Biochemist: This site on a BrnT family toxin from a Terriglobia bacterium mixes acidic side chains, hydrophobic patches and backbone groups that need hydrogen-bond partners. How does a nanobody satisfy all three?

The target: MNFDWDDANRKHVARHAIGQEEAEDALLIEPSEFELQDHDREDRGLCFGRSRRGRLLTVFYTVRRGKTRVVTAYDMTKEQQLLYFEGQ

The starting binder: QVQLVETGGGLVQAGGSLRLSCATSGFSVRSNFMGWYRQAPGKERELVASIRVLGYTNYADSVKGRFTISRDNAKNTISLEMNSLKPDDTAVYYCNIVGSGYRLRSNWGQGTQVTVSS

Co-folded model of the target and the binder:
Amino acid sequence: MNFDWDDANRKHVARHAIGQEEAEDALLIEPSEFELQDHDREDRGLCFGRSRRGRLLTVFYTVRRGKTRVVTAYDMTKEQQLLYFEGQ
Amino acid sequence: QVQLVETGGGLVQAGGSLRLSCATSGFSVRSNFMGWYRQAPGKERELVASIRVLGYTNYADSVKGRFTISRDNAKNTISLEMNSLKPDDTAVYYCNIVGSGYRLRSNWGQGTQVTVSS
């Protein structure tokens, strides 16, 4: 998976105290994906996953020019954790 | 409500090809991380090919370059094109959602048998 990072999305995830590596990990380490969020300009994937250190993250991503772009990421809510672990 | 029906299996000689199909209902293949699994006698079920919501595909090393997963959103199906088949590919093949446990309540189909003779 090739990632598309710039200052905009890097700063956006940093507002939730989430590093670039953690967000990437969550898309790669034991991912669980849910319904596609339809948006006017591009489709988004909703993914639950974890960092290599075990942090549980929710990641919204899109694909541009064959690269994966993290749109936002935050810690899973309690309800999202229940859904994630039920799926494992 | 959720149904998965696998078809397209059969007996083929080594080096042959098959195309498996998975008809789904009760959910959308467009919106779900989907996969093909296989289970040989005496072995655990293993994921061999998968397709992410936004189209990324992954393959087990044992099938990489020989198998291709695809999705048809209009027909609500996923497919597995299998080329250069080997006796070790002999198994019952199943499709399912990957990683969504509350949607996986007894949702396995009957599978489709693939038998590869030498």

Structural biologist: We can compare each variant with its parent, the best design so far. All structures and outcomes here are model predictions, and experiments might show otherwise.

Biochemist: Is R52H with Y56M, in CDR2, good or bad for binding?

Structural biologist: Bad, by prediction. The parent's Arg52 forms a salt bridge with target Glu33 and hydrogen-bonds to the target's Leu27 backbone, while binder Tyr56 rests against target Met1. The variant has no reliable pose. Histidine, shorter and mostly neutral, probably cannot replace arginine, though either mutation could be responsible.

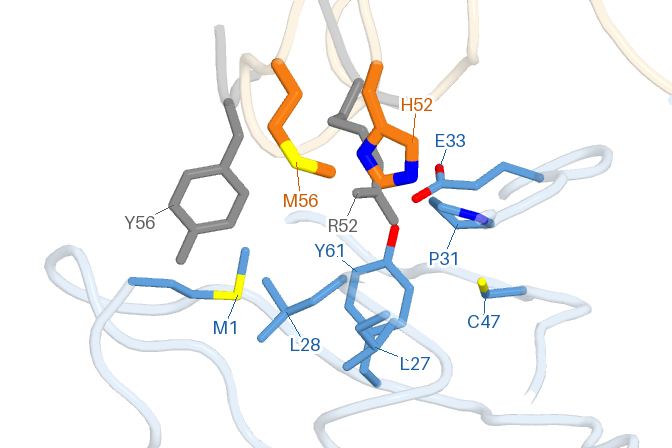
R52H and Y56M near target Met1, Leu27 and Glu33, with old side chains gray, new ones orange and target residues blue. Throughout, dashed lines are the polar contacts of just the one model drawn; the text goes by what most predictions agree on, which may be fewer bonds.

Biochemist: What happens to binding with S31T and R52K?

Structural biologist: It is predicted to deteriorate, and the binder's placement becomes uncertain. The parent's Ser31 only grazes the target. Lysine keeps the charge of binder Arg52, so arginine's reach and branched hydrogen-bonding head may matter too, although threonine could share the blame.

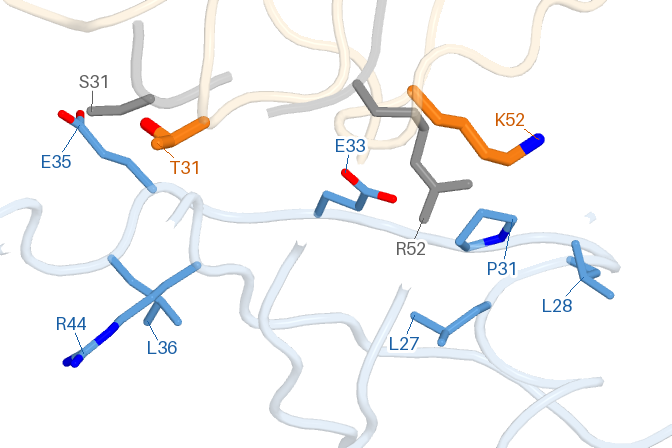
S31T and R52K with target Leu27, Glu33 and Glu35.

Biochemist: How should R52V with Y56L affect complex formation?

Structural biologist: It is predicted to be disfavoured. No dependable pose emerges, but valine cannot form the salt bridge to target Glu33, and leucine offers target Met1 no aromatic face.

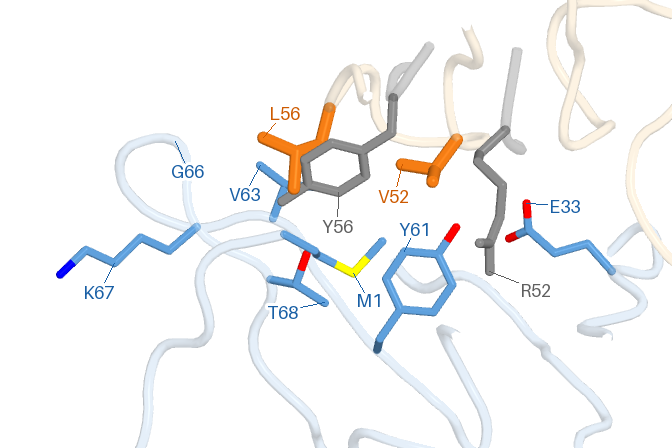
R52V and Y56L with target Met1, Glu33 and Val63.

Biochemist: What does S100P, in CDR3, do to affinity?

Structural biologist: It raises predicted affinity greatly, giving a new parent. Serine only brushes the target, whereas proline packs against target Tyr84. Its nonpolar ring suits an aromatic partner and may stiffen the loop, apparently outweighing the lost contact between binder Arg30 and target Leu36.

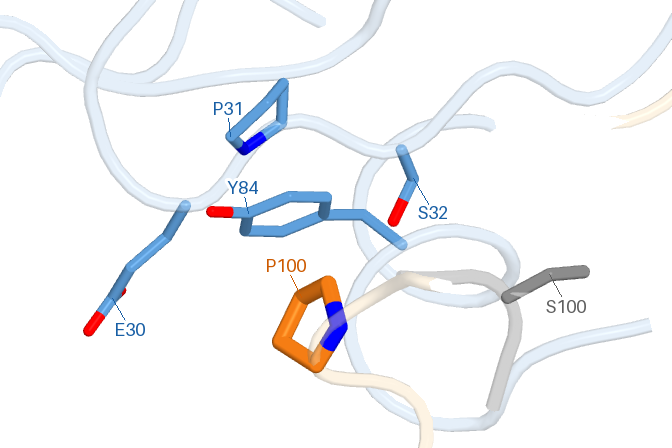
S100P near target Ser32 and Tyr84, with the old binder laid onto the new pose.

Biochemist: Do S31P and G99A hold the target more firmly than that parent does?

Structural biologist: No, far less firmly in the model, which cannot place the binder confidently. Both original residues touch the target only lightly, so I suspect backbone effects: proline removes an amide hydrogen, and alanine restricts turns that glycine allows.

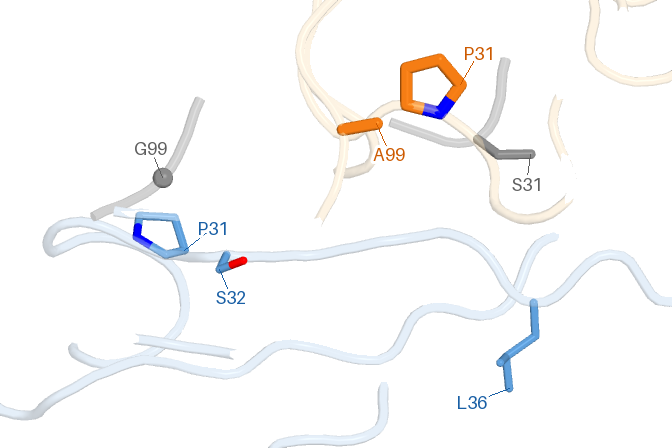
S31P and G99A with target Pro31, Ser32 and Leu36.

Biochemist: Is binding lower or higher after F33Y and P100S?

Structural biologist: Lower, as computed. Tyrosine lies against target Pro31 and Glu33 just as phenylalanine does, but serine gives up the packing on target Tyr84. That reversal is the likelier cause, and new CDR1 contacts with target Glu35 do not compensate.

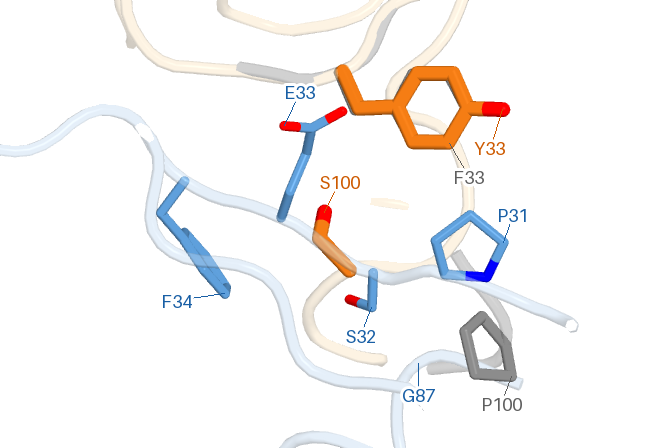
F33Y and P100S near target Pro31, Ser32 and Glu33, with the old binder laid onto the new pose.

Biochemist: Good or bad for binding: N32R with Y102Q?

Structural biologist: Good, by prediction, and both carry forward. Where asparagine hardly reaches, binder Arg32 lies against the target's Phe34 and hydrogen-bonds to its Gln88 and its Glu33 backbone. Binder Ser31 also gains a backbone hydrogen bond with target Glu35. Binder position 102 goes from glancing contact to nothing steady, so the long arginine probably contributes more, though it is not tested alone.

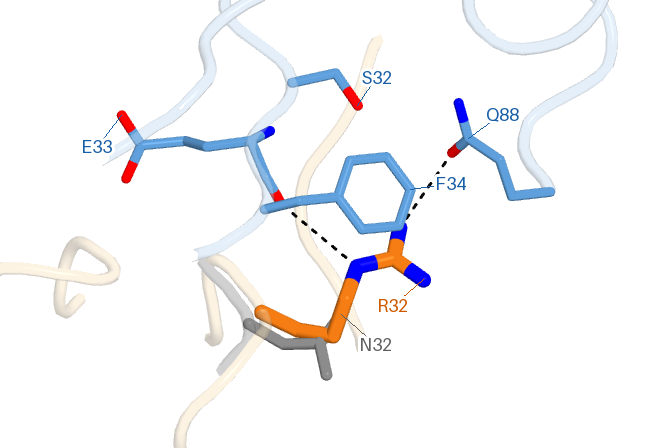
N32R with target Glu33, Phe34 and Gln88.

Biochemist: What happens when the binder carries V53Y and Y56R?

Structural biologist: Modelled binding deteriorates sharply, leaving no trustworthy pose. The parent's Val53 fits against target Glu33, Phe34 and Glu35, where tyrosine may be too bulky. Arginine also removes the ring that binder Tyr56 sets against target Met1.

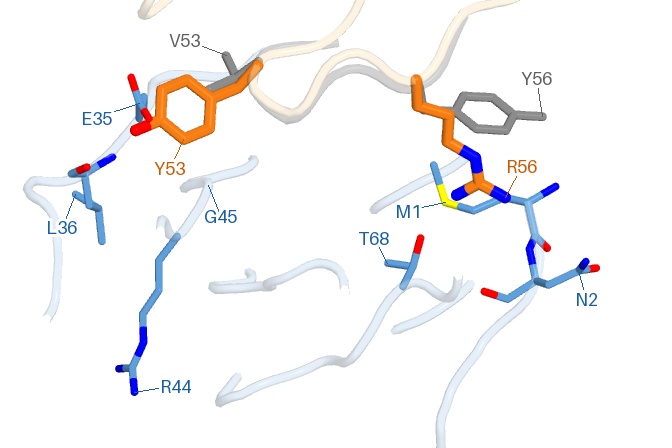
V53Y and Y56R near target Met1 and Glu35, with the variant laid onto the parent's pose.

Biochemist: What is the prediction for complex formation with R30Y?

Structural biologist: It is predicted to be disfavoured. In this parent, Arg30 forms a salt bridge with target Glu35, which tyrosine scarcely touches. Losing that charge pair probably explains the decline, despite new backbone hydrogen bonds from CDR3.

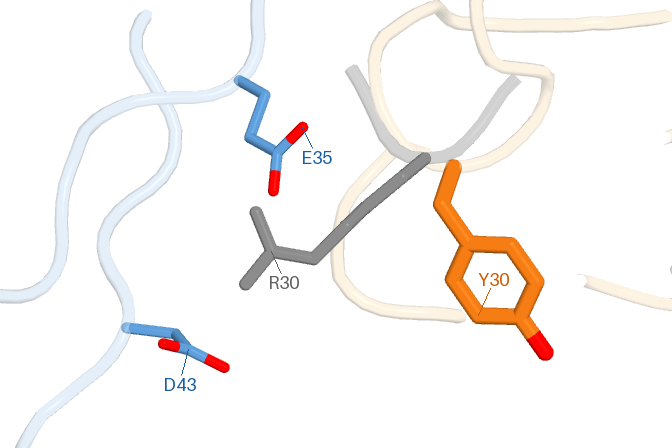
R30Y with target Glu35 and Asp43.

Biochemist: What do R52T and Y56F do to affinity?

Structural biologist: They greatly reduce predicted affinity, and the pose is unresolved. Threonine is short and neutral, so it probably cannot link target Glu33 and Leu27 as arginine does. Phenylalanine keeps the ring of binder Tyr56 but may lose its hydrogen bond to the target's Met1 backbone.

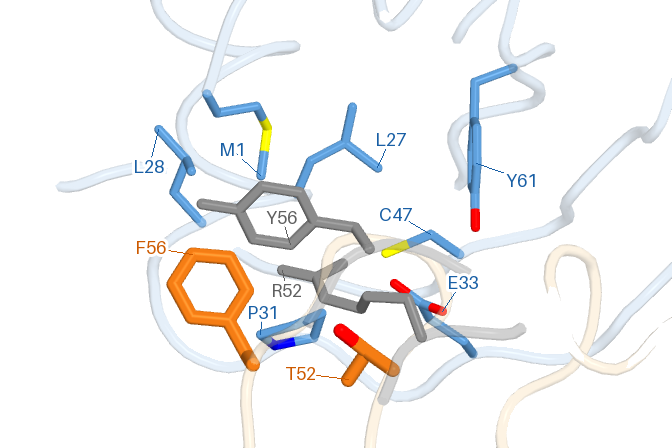
R52T and Y56F with target Met1, Leu27 and Glu33.

Biochemist: Is the target bound more firmly with L54I and R105G?

Structural biologist: No, less firmly in the model. Binder Leu54 nestles between target stretches Asp43 to Gly45 and Tyr61 to Val63. Isoleucine, branching nearer the backbone, loses target Asp43 and Gly45. Glycine also forfeits the hydrogen bonds from binder Arg105 to the backbone of target Gly87 and Gln88. Either loss could matter.

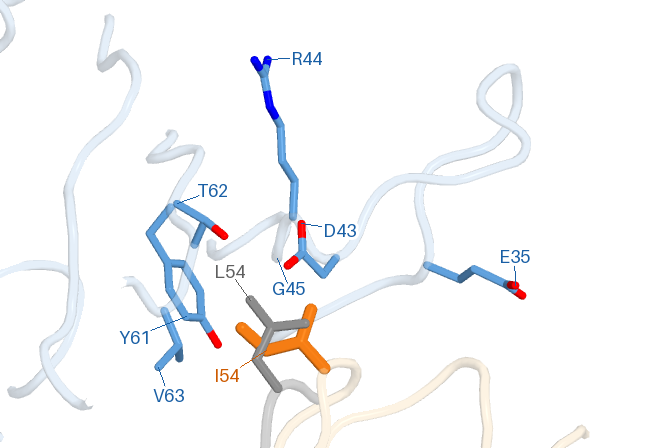
L54I with target Asp43, Gly45, Tyr61 and Val63.

Biochemist: Is binding lower or higher after S31N?

Structural biologist: Lower, as computed. The backbone hydrogen bond between binder Ser31 and target Glu35 disappears. Asparagine has the same backbone groups, so its side chain may shift the loop.

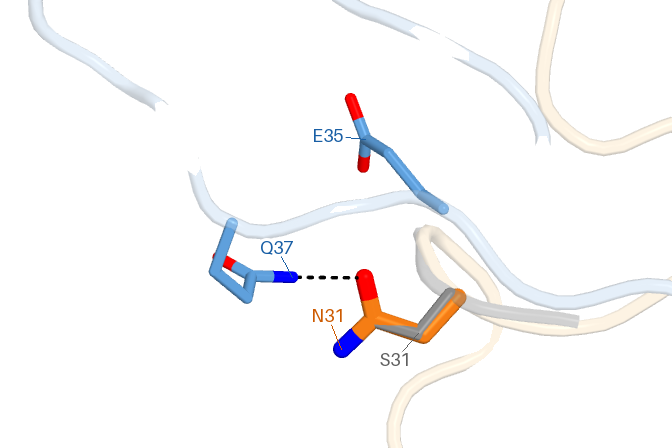
S31N with target Glu35 and Gln37.

Biochemist: Is R30S with L54V good or bad?

Structural biologist: Bad for predicted binding. Serine loses the salt bridge to target Glu35, and the shorter valine no longer reaches target Gly45 or Thr62. Both plausibly hurt, and added CDR3 backbone bonds do not make up the difference.

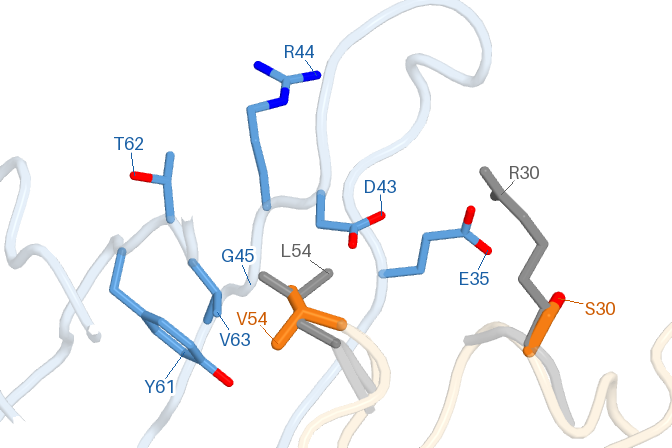
R30S and L54V with target Glu35, Gly45 and Thr62.

Biochemist: What happens to binding with S31L?

Structural biologist: It is expected to deteriorate. Yet leucine keeps the backbone bond to target Glu35 and adds packing there, while CDR3 gains hydrogen bonds, so the contacts do not explain it. Serine may simply suit this loop better than the replacements tried.

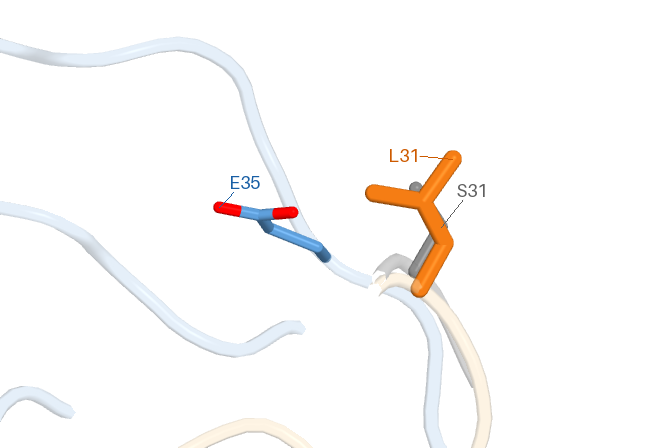
S31L with target Glu35.

Biochemist: How should V98I with R105K affect complex formation?

Structural biologist: It is predicted to be strongly favoured, and this variant becomes the parent. Isoleucine, like valine, only skims target Pro31 and Ser32, and lysine loses arginine's hold on target Gly87 and Gln88. Binder Arg52 also stops packing against target Pro31. The gains lie elsewhere: binder Gln102 and Arg103 pair backbone to backbone with target Phe85 and Glu86, respectively. CDR3 may settle differently, but similar bonds appear in losing variants, so that explanation is incomplete, and neither mutation can take sole credit.

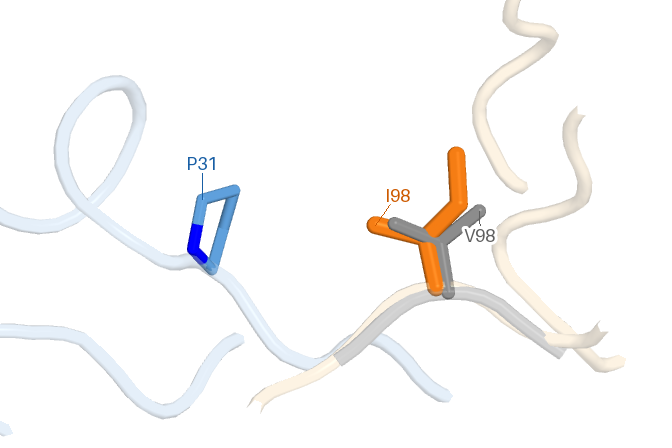
V98I with target Pro31.

Biochemist: What do R52T and Y56G do to affinity?

Structural biologist: They reduce computed affinity severely, with no convincing pose. Threonine removes the charge facing target Glu33. The parent's Tyr56 now packs against target Met1, Val63 and Thr68 and hydrogen-bonds to target Gly66 and Thr68, and glycine has no side chain to fill that space.

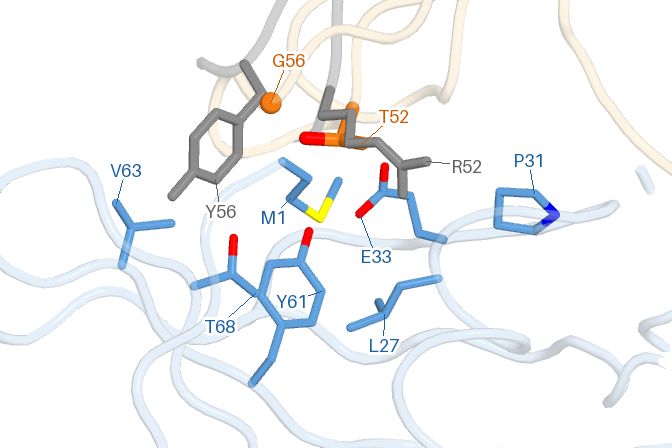
R52T and Y56G with target Met1, Glu33, Val63 and Thr68.

Biochemist: Which design is best overall?

Structural biologist: The one carrying N32R, V98I, S100P, Y102Q and R105K. It is predicted to bind far better than the start, with a confidently modelled interface.

Its sequence: QVQLVETGGGLVQAGGSLRLSCATSGFSVRSRFMGWYRQAPGKERELVASIRVLGYTNYADSVKGRFTISRDNAKNTISLEMNSLKPDDTAVYYCNIIGPGQRLKSNWGQGTQVTVSS

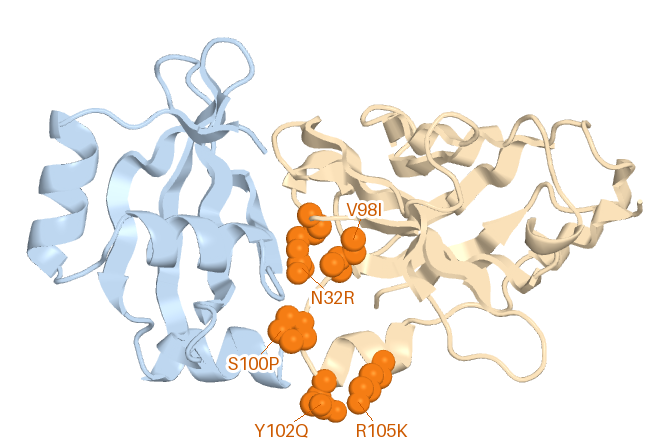
The final complex, with the target pale blue, the binder pale orange and the mutated side chains as orange spheres.

Biochemist: So what does this target want from a binder?

Structural biologist: The predictions favour arginines along the target's acidic strand: binder Arg30 and Arg52 for salt bridges to target Glu35 and Glu33, and binder Arg32 for hydrogen bonds and packing. Around them, they favour a binder with small Ser31, aromatic Phe33, compact Val53, Leu54 between the target's strands and Tyr56 beside target Met1. In CDR3, they favour Pro100 against target Tyr84, the Ile98 and Lys105 pair, and a backbone that can bond along the target's C-terminal end.

They argue against removing the charge at binder position 30, enlarging 31, or shortening or rebranching 54, though that position only changes alongside others. Every variant replacing binder Arg52 or Tyr56 loses a reliable pose, so both are best kept, even though neither is tested alone.